Designing a minibinder against a Corynebacterium TM2 domain-containing protein

A phenylalanine presents its broad, nonpolar ring from a helix of our target, a TM2 domain-containing protein from Corynebacterium. Facing it is a helical minibinder of 83 residues.

The target sequence: MTNPYSNQQQQVDPAVLQRAQMQYDDRKKNQTVMWLLWLFLGYIGAHRYYLGNTGYAIGMTLTLGGLGMWALIDAFLINKAYARKNDEIRHRVFAENGVANM

The starting binder sequence: SPFADATINYIRTVVDATIGSGSAFALRELISTNEGLMQVLADALADDDNSEEETRDIERLLDELERQLERLEEALAEVLANQ

That ring is the target's Phe76. Its Met69, Trp70, Leu72 and Ile73 extend the nonpolar surface, with a loop from Gly66 to Gly68 before them and the positively charged Lys80 and Arg84 further along the chain. All structures and effects on binding described here come from computation, and none from an experiment.

Each candidate makes a substitution in the binder and is compared with the working design, the best sequence so far. A substitution is carried forward only where we say so.

1. Is the Tyr10Val variant predicted to be a weaker or stronger partner for the target? Result: Much weaker, it appears. Tyr10, in the binder's first helix, hydrogen-bonds to the backbone of the target's Leu67 and lies against Gly68, Met69 and Leu72. Valine is short and has no hydroxyl, and it reaches only Leu72.

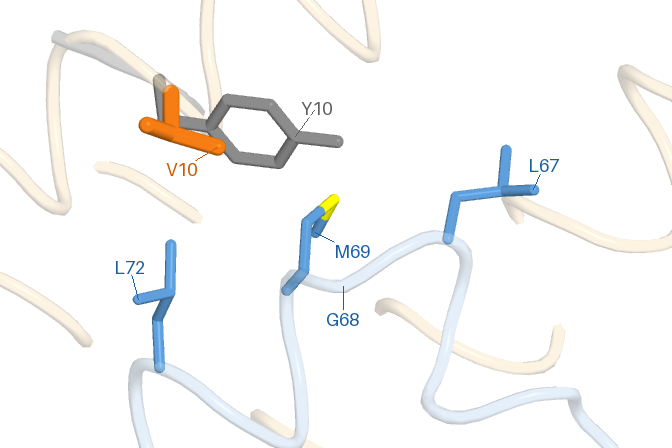
Tyr10Val, with the old side chain in gray, the new one in orange, and the target's Leu67, Gly68, Met69 and Leu72 in blue. Only one of the repeated predictions is pictured each time, with dashes for its possible hydrogen bonds; only those that persist from model to model count as bonds in the text.

2. Can you tell me whether Asn50Gln leaves predicted binding better or worse than in the working design? Result: Neither; it looks about equal. Asn50, in a binder loop, only grazes the target's Lys80, and glutamine finds no lasting contact. There seems little to gain or lose by exchanging these amides.

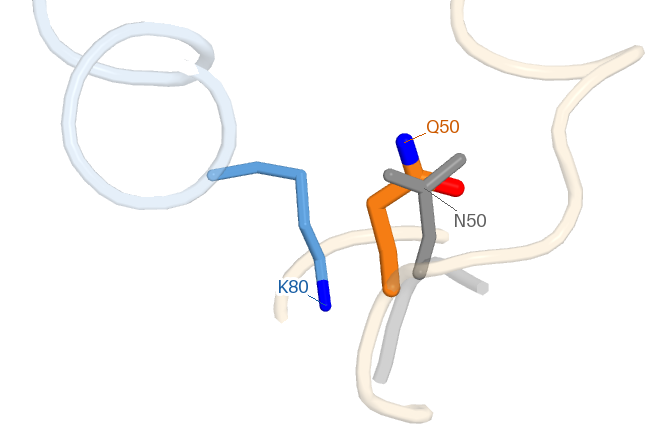
Asn50Gln beside the target's Lys80.

3. Does Val14Phe strengthen the binder's modelled hold on the target? Result: No, it gets weaker. Val14, in the first helix, touches the target's Leu67 and Met69, whereas phenylalanine keeps only Leu67. The binder's Asp49 also loses its salt bridge to the target's Lys80. The ring may be too bulky to settle where valine does.

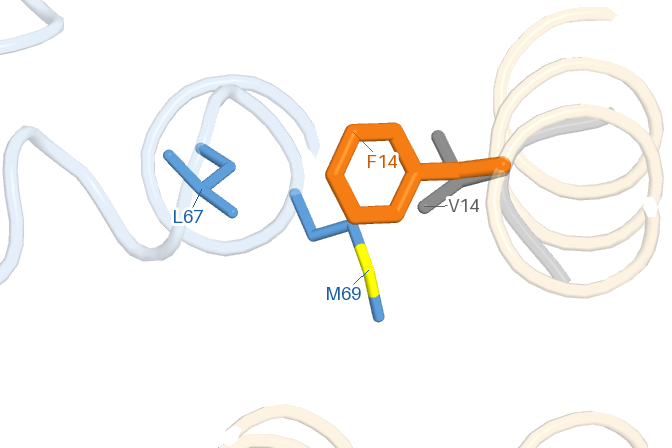
Val14Phe with the target's Leu67 and Met69.

4. With Tyr10Ile, is predicted binding tightened or loosened? Result: Greatly loosened, by the look of it. This candidate cannot be placed reliably on the target, so its contacts are unknown. Like valine, isoleucine lacks the ring and hydroxyl with which tyrosine meets the target's loop, and being nonpolar is apparently not enough.

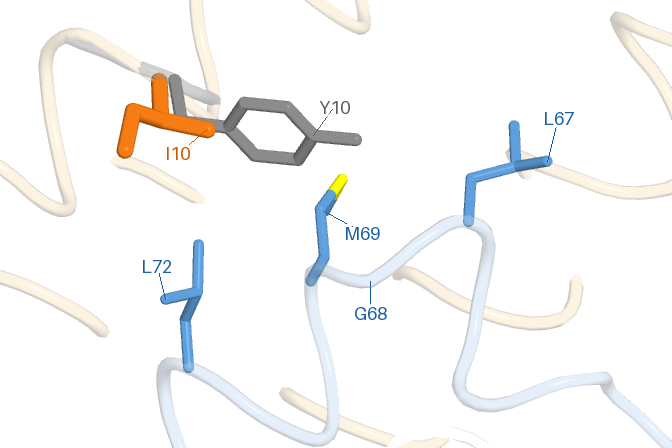
Tyr10Ile with the target's Leu67, Gly68, Met69 and Leu72.

5. Is the Ala44Val variant expected to be a weaker or stronger partner? Result: Apparently neither. Ala44, in the second helix, just brushes the target's Leu77, and valine rests against it more fully. The binder's Leu41 and Leu65 gain contact with the target's Leu77 and Ile73 respectively, but binder Leu37 leaves target Met69. The gains and the loss may cancel.

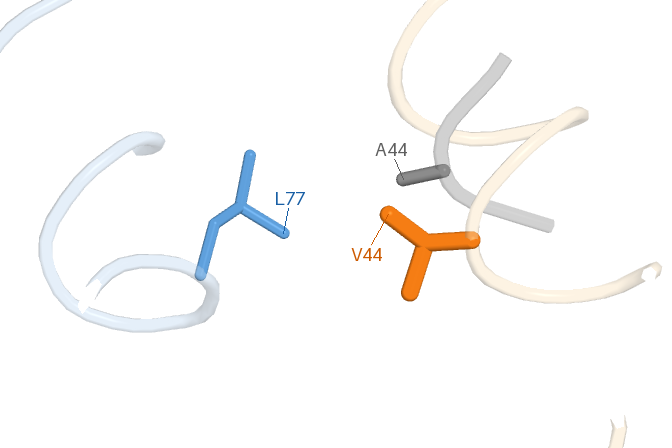
Ala44Val beside the target's Leu77.

6. Would you say Leu37Ala leaves computed binding better or worse than in the working design? Result: Far worse. Leu37 reaches from the second helix to the target's Met69, Trp70 and Ile73. No dependable bound arrangement emerges with alanine, whose methyl group is probably too small to fill that nonpolar space.

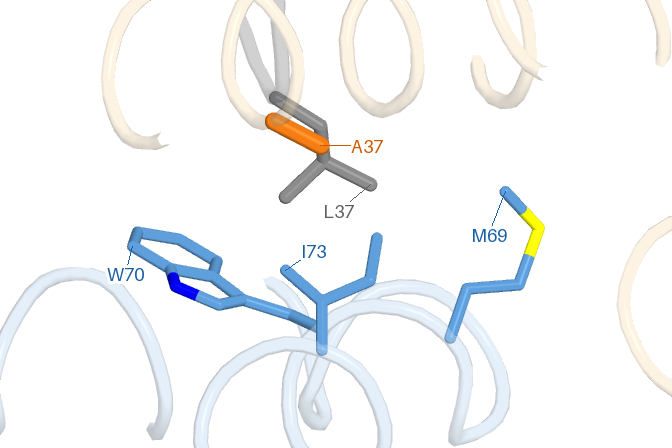
Leu37Ala with the target's Met69, Trp70 and Ile73.

7. Does Leu37Gln strengthen the binder's predicted grip? Result: No, it gets much weaker. Glutamine still reaches the target's Trp70 and Ile73 but loses Met69. It has roughly leucine's bulk, so the likely trouble is its polar amide, which gives up favorable contact with water to sit among nonpolar side chains.

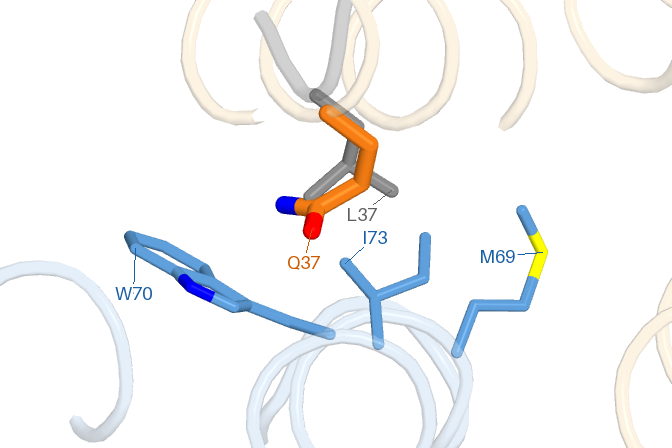
Leu37Gln with the target's Met69, Trp70 and Ile73.

8. With Leu61Asp, is modelled binding tightened or loosened? Result: Loosened a great deal, it seems. Leu61, in the third helix, leans on the target's Phe76. Where the aspartate variant would sit is uncertain, but a negative charge is a poor match for that nonpolar ring and might also unsettle the binder's own fold.

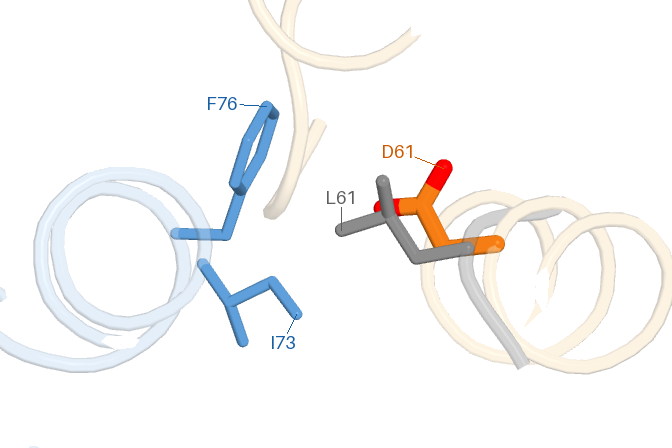
Leu61Asp, laid onto the earlier design's pose, with the target's Ile73 and Phe76.

9. Is the Leu37Pro variant a weaker or stronger partner in the prediction? Result: Far weaker, it appears. No trustworthy placement is found. Proline presumably cannot replace leucine against the target's Met69, Trp70 and Ile73, and because it lacks a backbone amide hydrogen, it may distort the second helix as well.

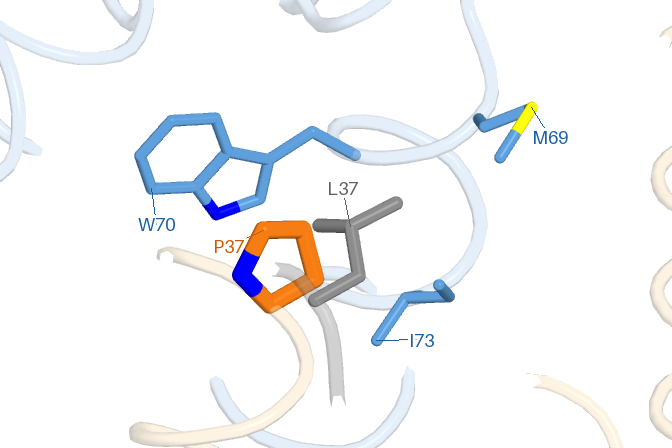
Leu37Pro with the target's Met69, Trp70 and Ile73.

10. Can you tell me whether Ile11Glu makes predicted binding better or worse? Result: Much worse. Ile11, in the first helix, is among the nonpolar binder residues gathered around the target's Met69. With glutamate the binder's position is unresolved, plausibly because burying a charge against methionine is costly.

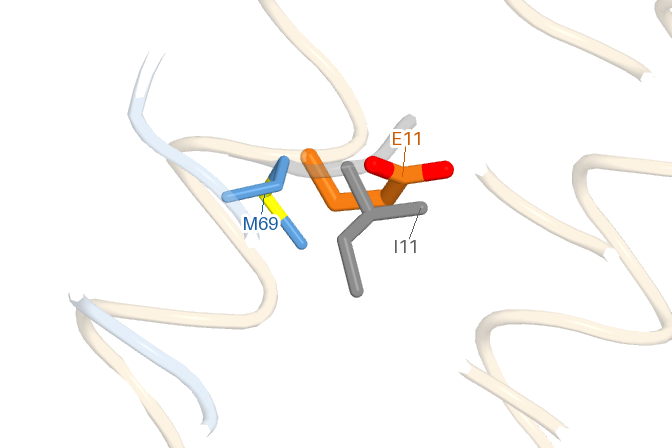
Ile11Glu beside the target's Met69.

11. Does Phe3Met strengthen the binder's computed hold on the target? Result: Yes, it strengthens it. Phe3, early in the first helix, touches the target's Trp38, Leu72, Ala75 and Phe76. Methionine keeps only Phe76, and the salt bridge from binder Asp49 to target Lys80 disappears. These contacts do not explain the gain, though a flexible chain may fit more comfortably than a rigid ring. Phe3Met enters the working design.

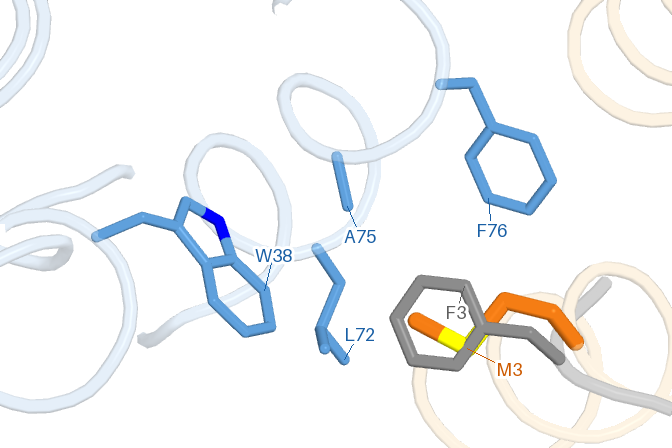
Phe3Met with the target's Trp38, Leu72, Ala75 and Phe76.

12. With Tyr10Phe, is binding expected to be tightened or loosened? Result: Loosened, by the look of it. The ring lies against the target's Leu67, Gly68, Met69 and Leu72, and binder Met3 picks up target Trp38, but the hydrogen bond to the Leu67 backbone is gone. The setback is milder than with valine or isoleucine, suggesting that ring and hydroxyl both contribute.

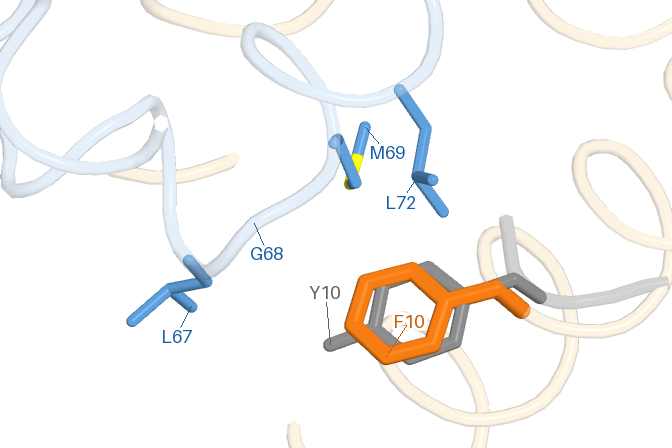
Tyr10Phe with the target's Leu67, Gly68, Met69 and Leu72.

13. Is the Thr33Glu variant predicted to be a weaker or stronger partner? Result: Apparently neither. Thr33, in the second helix, scarcely meets the target's Gly66 in the working design, while glutamate settles against it. Binder Met3 gains target Trp38, and binder Asp49 recovers its salt bridge to target Lys80. Added contacts need not bring a benefit.

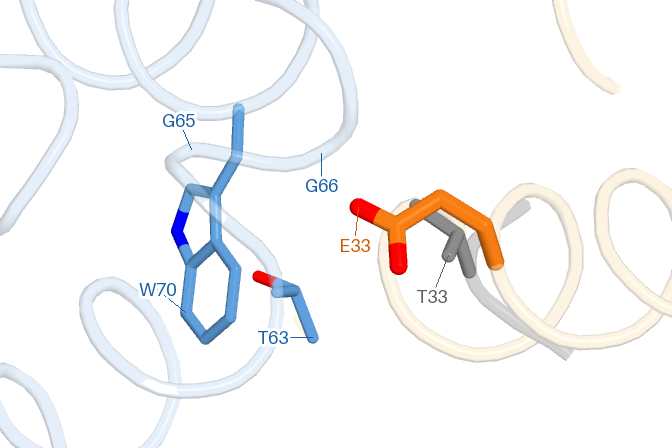
Thr33Glu with the target's Thr63, Gly65, Gly66 and Trp70.

14. Would you say Tyr10Glu leaves modelled binding better or worse than in the working design? Result: Far worse. Glutamate retains only the target's Leu72, losing Gly68, Met69 and the hydrogen bond to Leu67. New contacts from binder Met3 to target Ala75 and from binder Leu65 to target Ile73 do not compensate. Polarity without the ring seems no substitute for tyrosine.

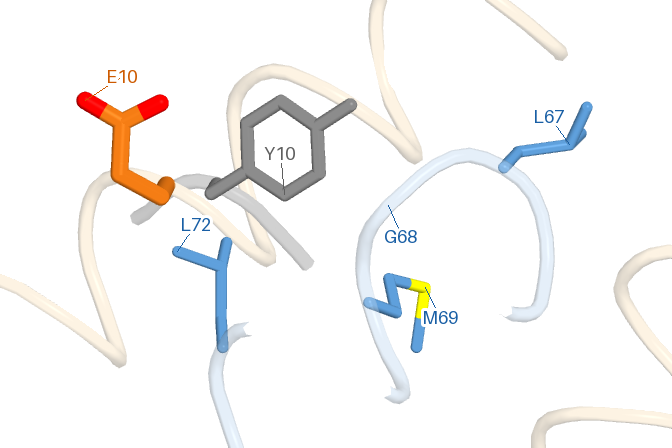
Tyr10Glu with the target's Leu67, Gly68, Met69 and Leu72.

15. Does Thr55Val strengthen the binder's predicted grip? Result: Yes, it does. Neither side chain at this third-helix position keeps in touch with the target. Elsewhere, binder Met3 gains target Trp38, while binder Asp48 meets target Lys80 and takes over from binder Asp47 in a salt bridge to target Arg84. The effect is probably indirect, perhaps a shift in the neighboring binder loop. Thr55Val joins the working design.

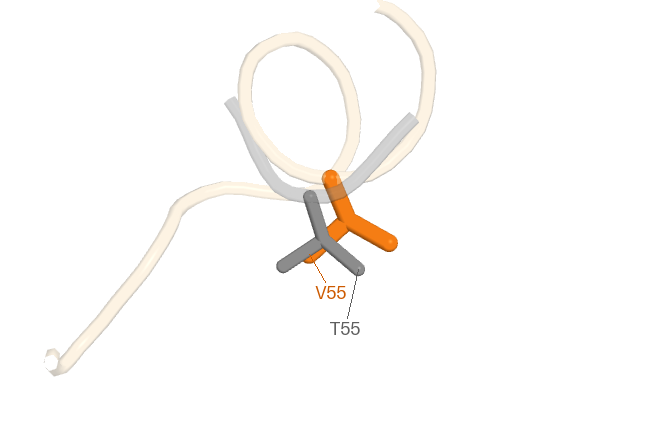
Thr55Val, with no target residue near enough to be drawn.

16. With Asp49Tyr, is computed binding tightened or loosened? Result: Loosened, it seems. Asp49, in a binder loop, only skims the target's Lys80. Tyrosine lies along the target's Lys80, Ala83 and Arg84 and hydrogen-bonds to its Asp87. The binder's Thr33, Val40 and Ala44 also gain contacts, but its Met3, Thr7 and Leu41 lose the target's Trp38, Leu72 and Leu77 respectively. Those losses, or removing a negative charge near positive ones, may outweigh the gains.

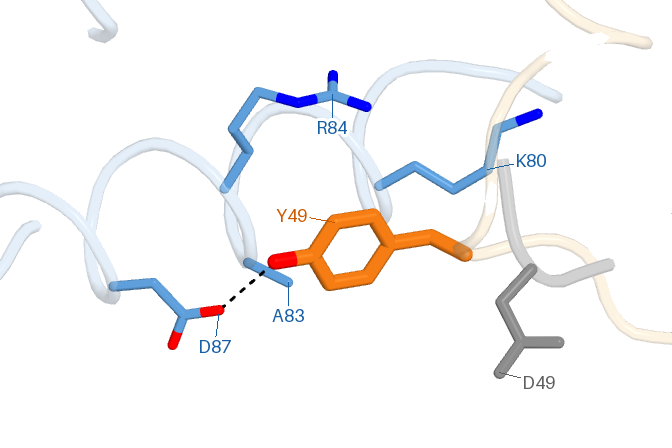
Asp49Tyr with the target's Lys80, Ala83, Arg84 and Asp87.

17. Is the Val40Ile variant expected to be a weaker or stronger partner? Result: Stronger, it appears. Val40, in the second helix, rests on the target's Tyr56. Isoleucine keeps that contact and also reaches the target's Trp70, so its extra carbon probably covers more aromatic surface without crowding. Val40Ile is carried into the working design.

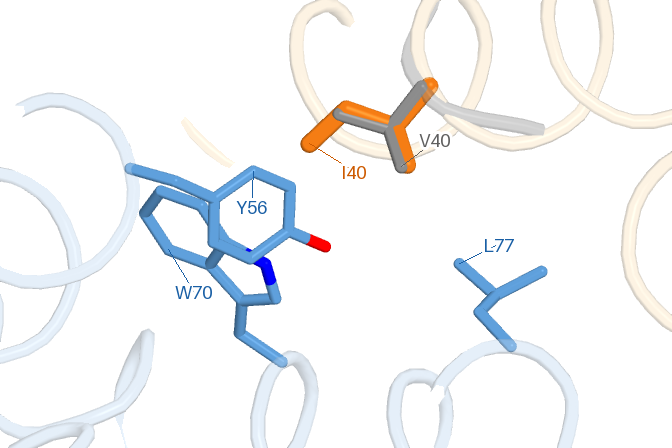
Val40Ile with the target's Tyr56, Trp70 and Leu77.

18. Can you tell me whether Met3Ile leaves predicted binding better or worse? Result: Worse. Met3 spans the target's Trp38 and Phe76, whereas isoleucine reaches only Phe76. Since methionine also outdoes phenylalanine here, the position seems to suit a long, flexible, unbranched side chain.

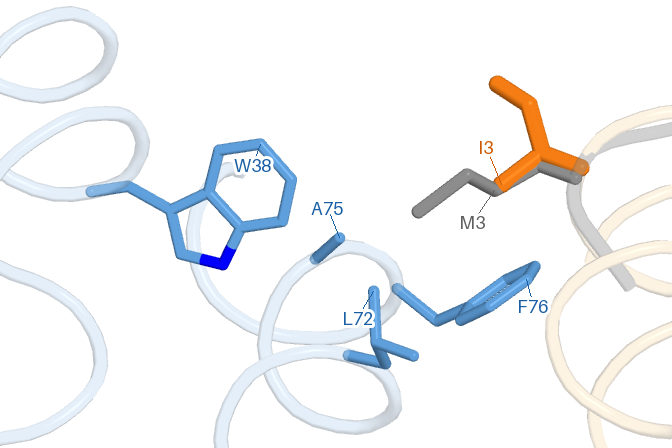
Met3Ile with the target's Trp38, Leu72, Ala75 and Phe76.

The best design overall carries Phe3Met/Val40Ile/Thr55Val and is predicted to bind far better than the starting binder.

Its sequence: SPMADATINYIRTVVDATIGSGSAFALRELISTNEGLMQILADALADDDNSEEEVRDIERLLDELERQLERLEEALAEVLANQ

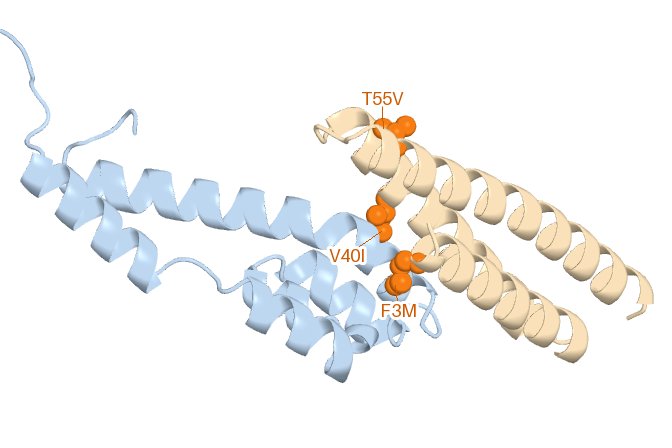
The whole final complex, with the target in pale blue, the binder in pale orange, and the side chains that differ from the start as orange spheres.

What, then, does this target want from a binder? The predictions favor nonpolar cover for its helical surface. The binder's Leu37 meets the target's Met69, Trp70 and Ile73, its Ile11 and Val14 flank that same Met69, and its Leu61 rests on the target's Phe76. At binder position 10 they favor tyrosine, which supplies both a ring and a hydrogen bond to the backbone of the target's Leu67.

They also favor a flexible methionine at binder position 3, isoleucine at 40 to reach the target's Tyr56 and Trp70, and valine at 55, away from the interface. Near the target's Lys80 and Arg84, the best design presents the acidic Asp48, Asp49 and Glu54.

The predictions argue against negative charge at binder positions 10, 11 and 61, against a small, polar or helix-breaking residue at 37, and against bulky rings at 14 and 49. They favor side chains whose shape and chemistry match the surface opposite, which are not always those that touch the most of it.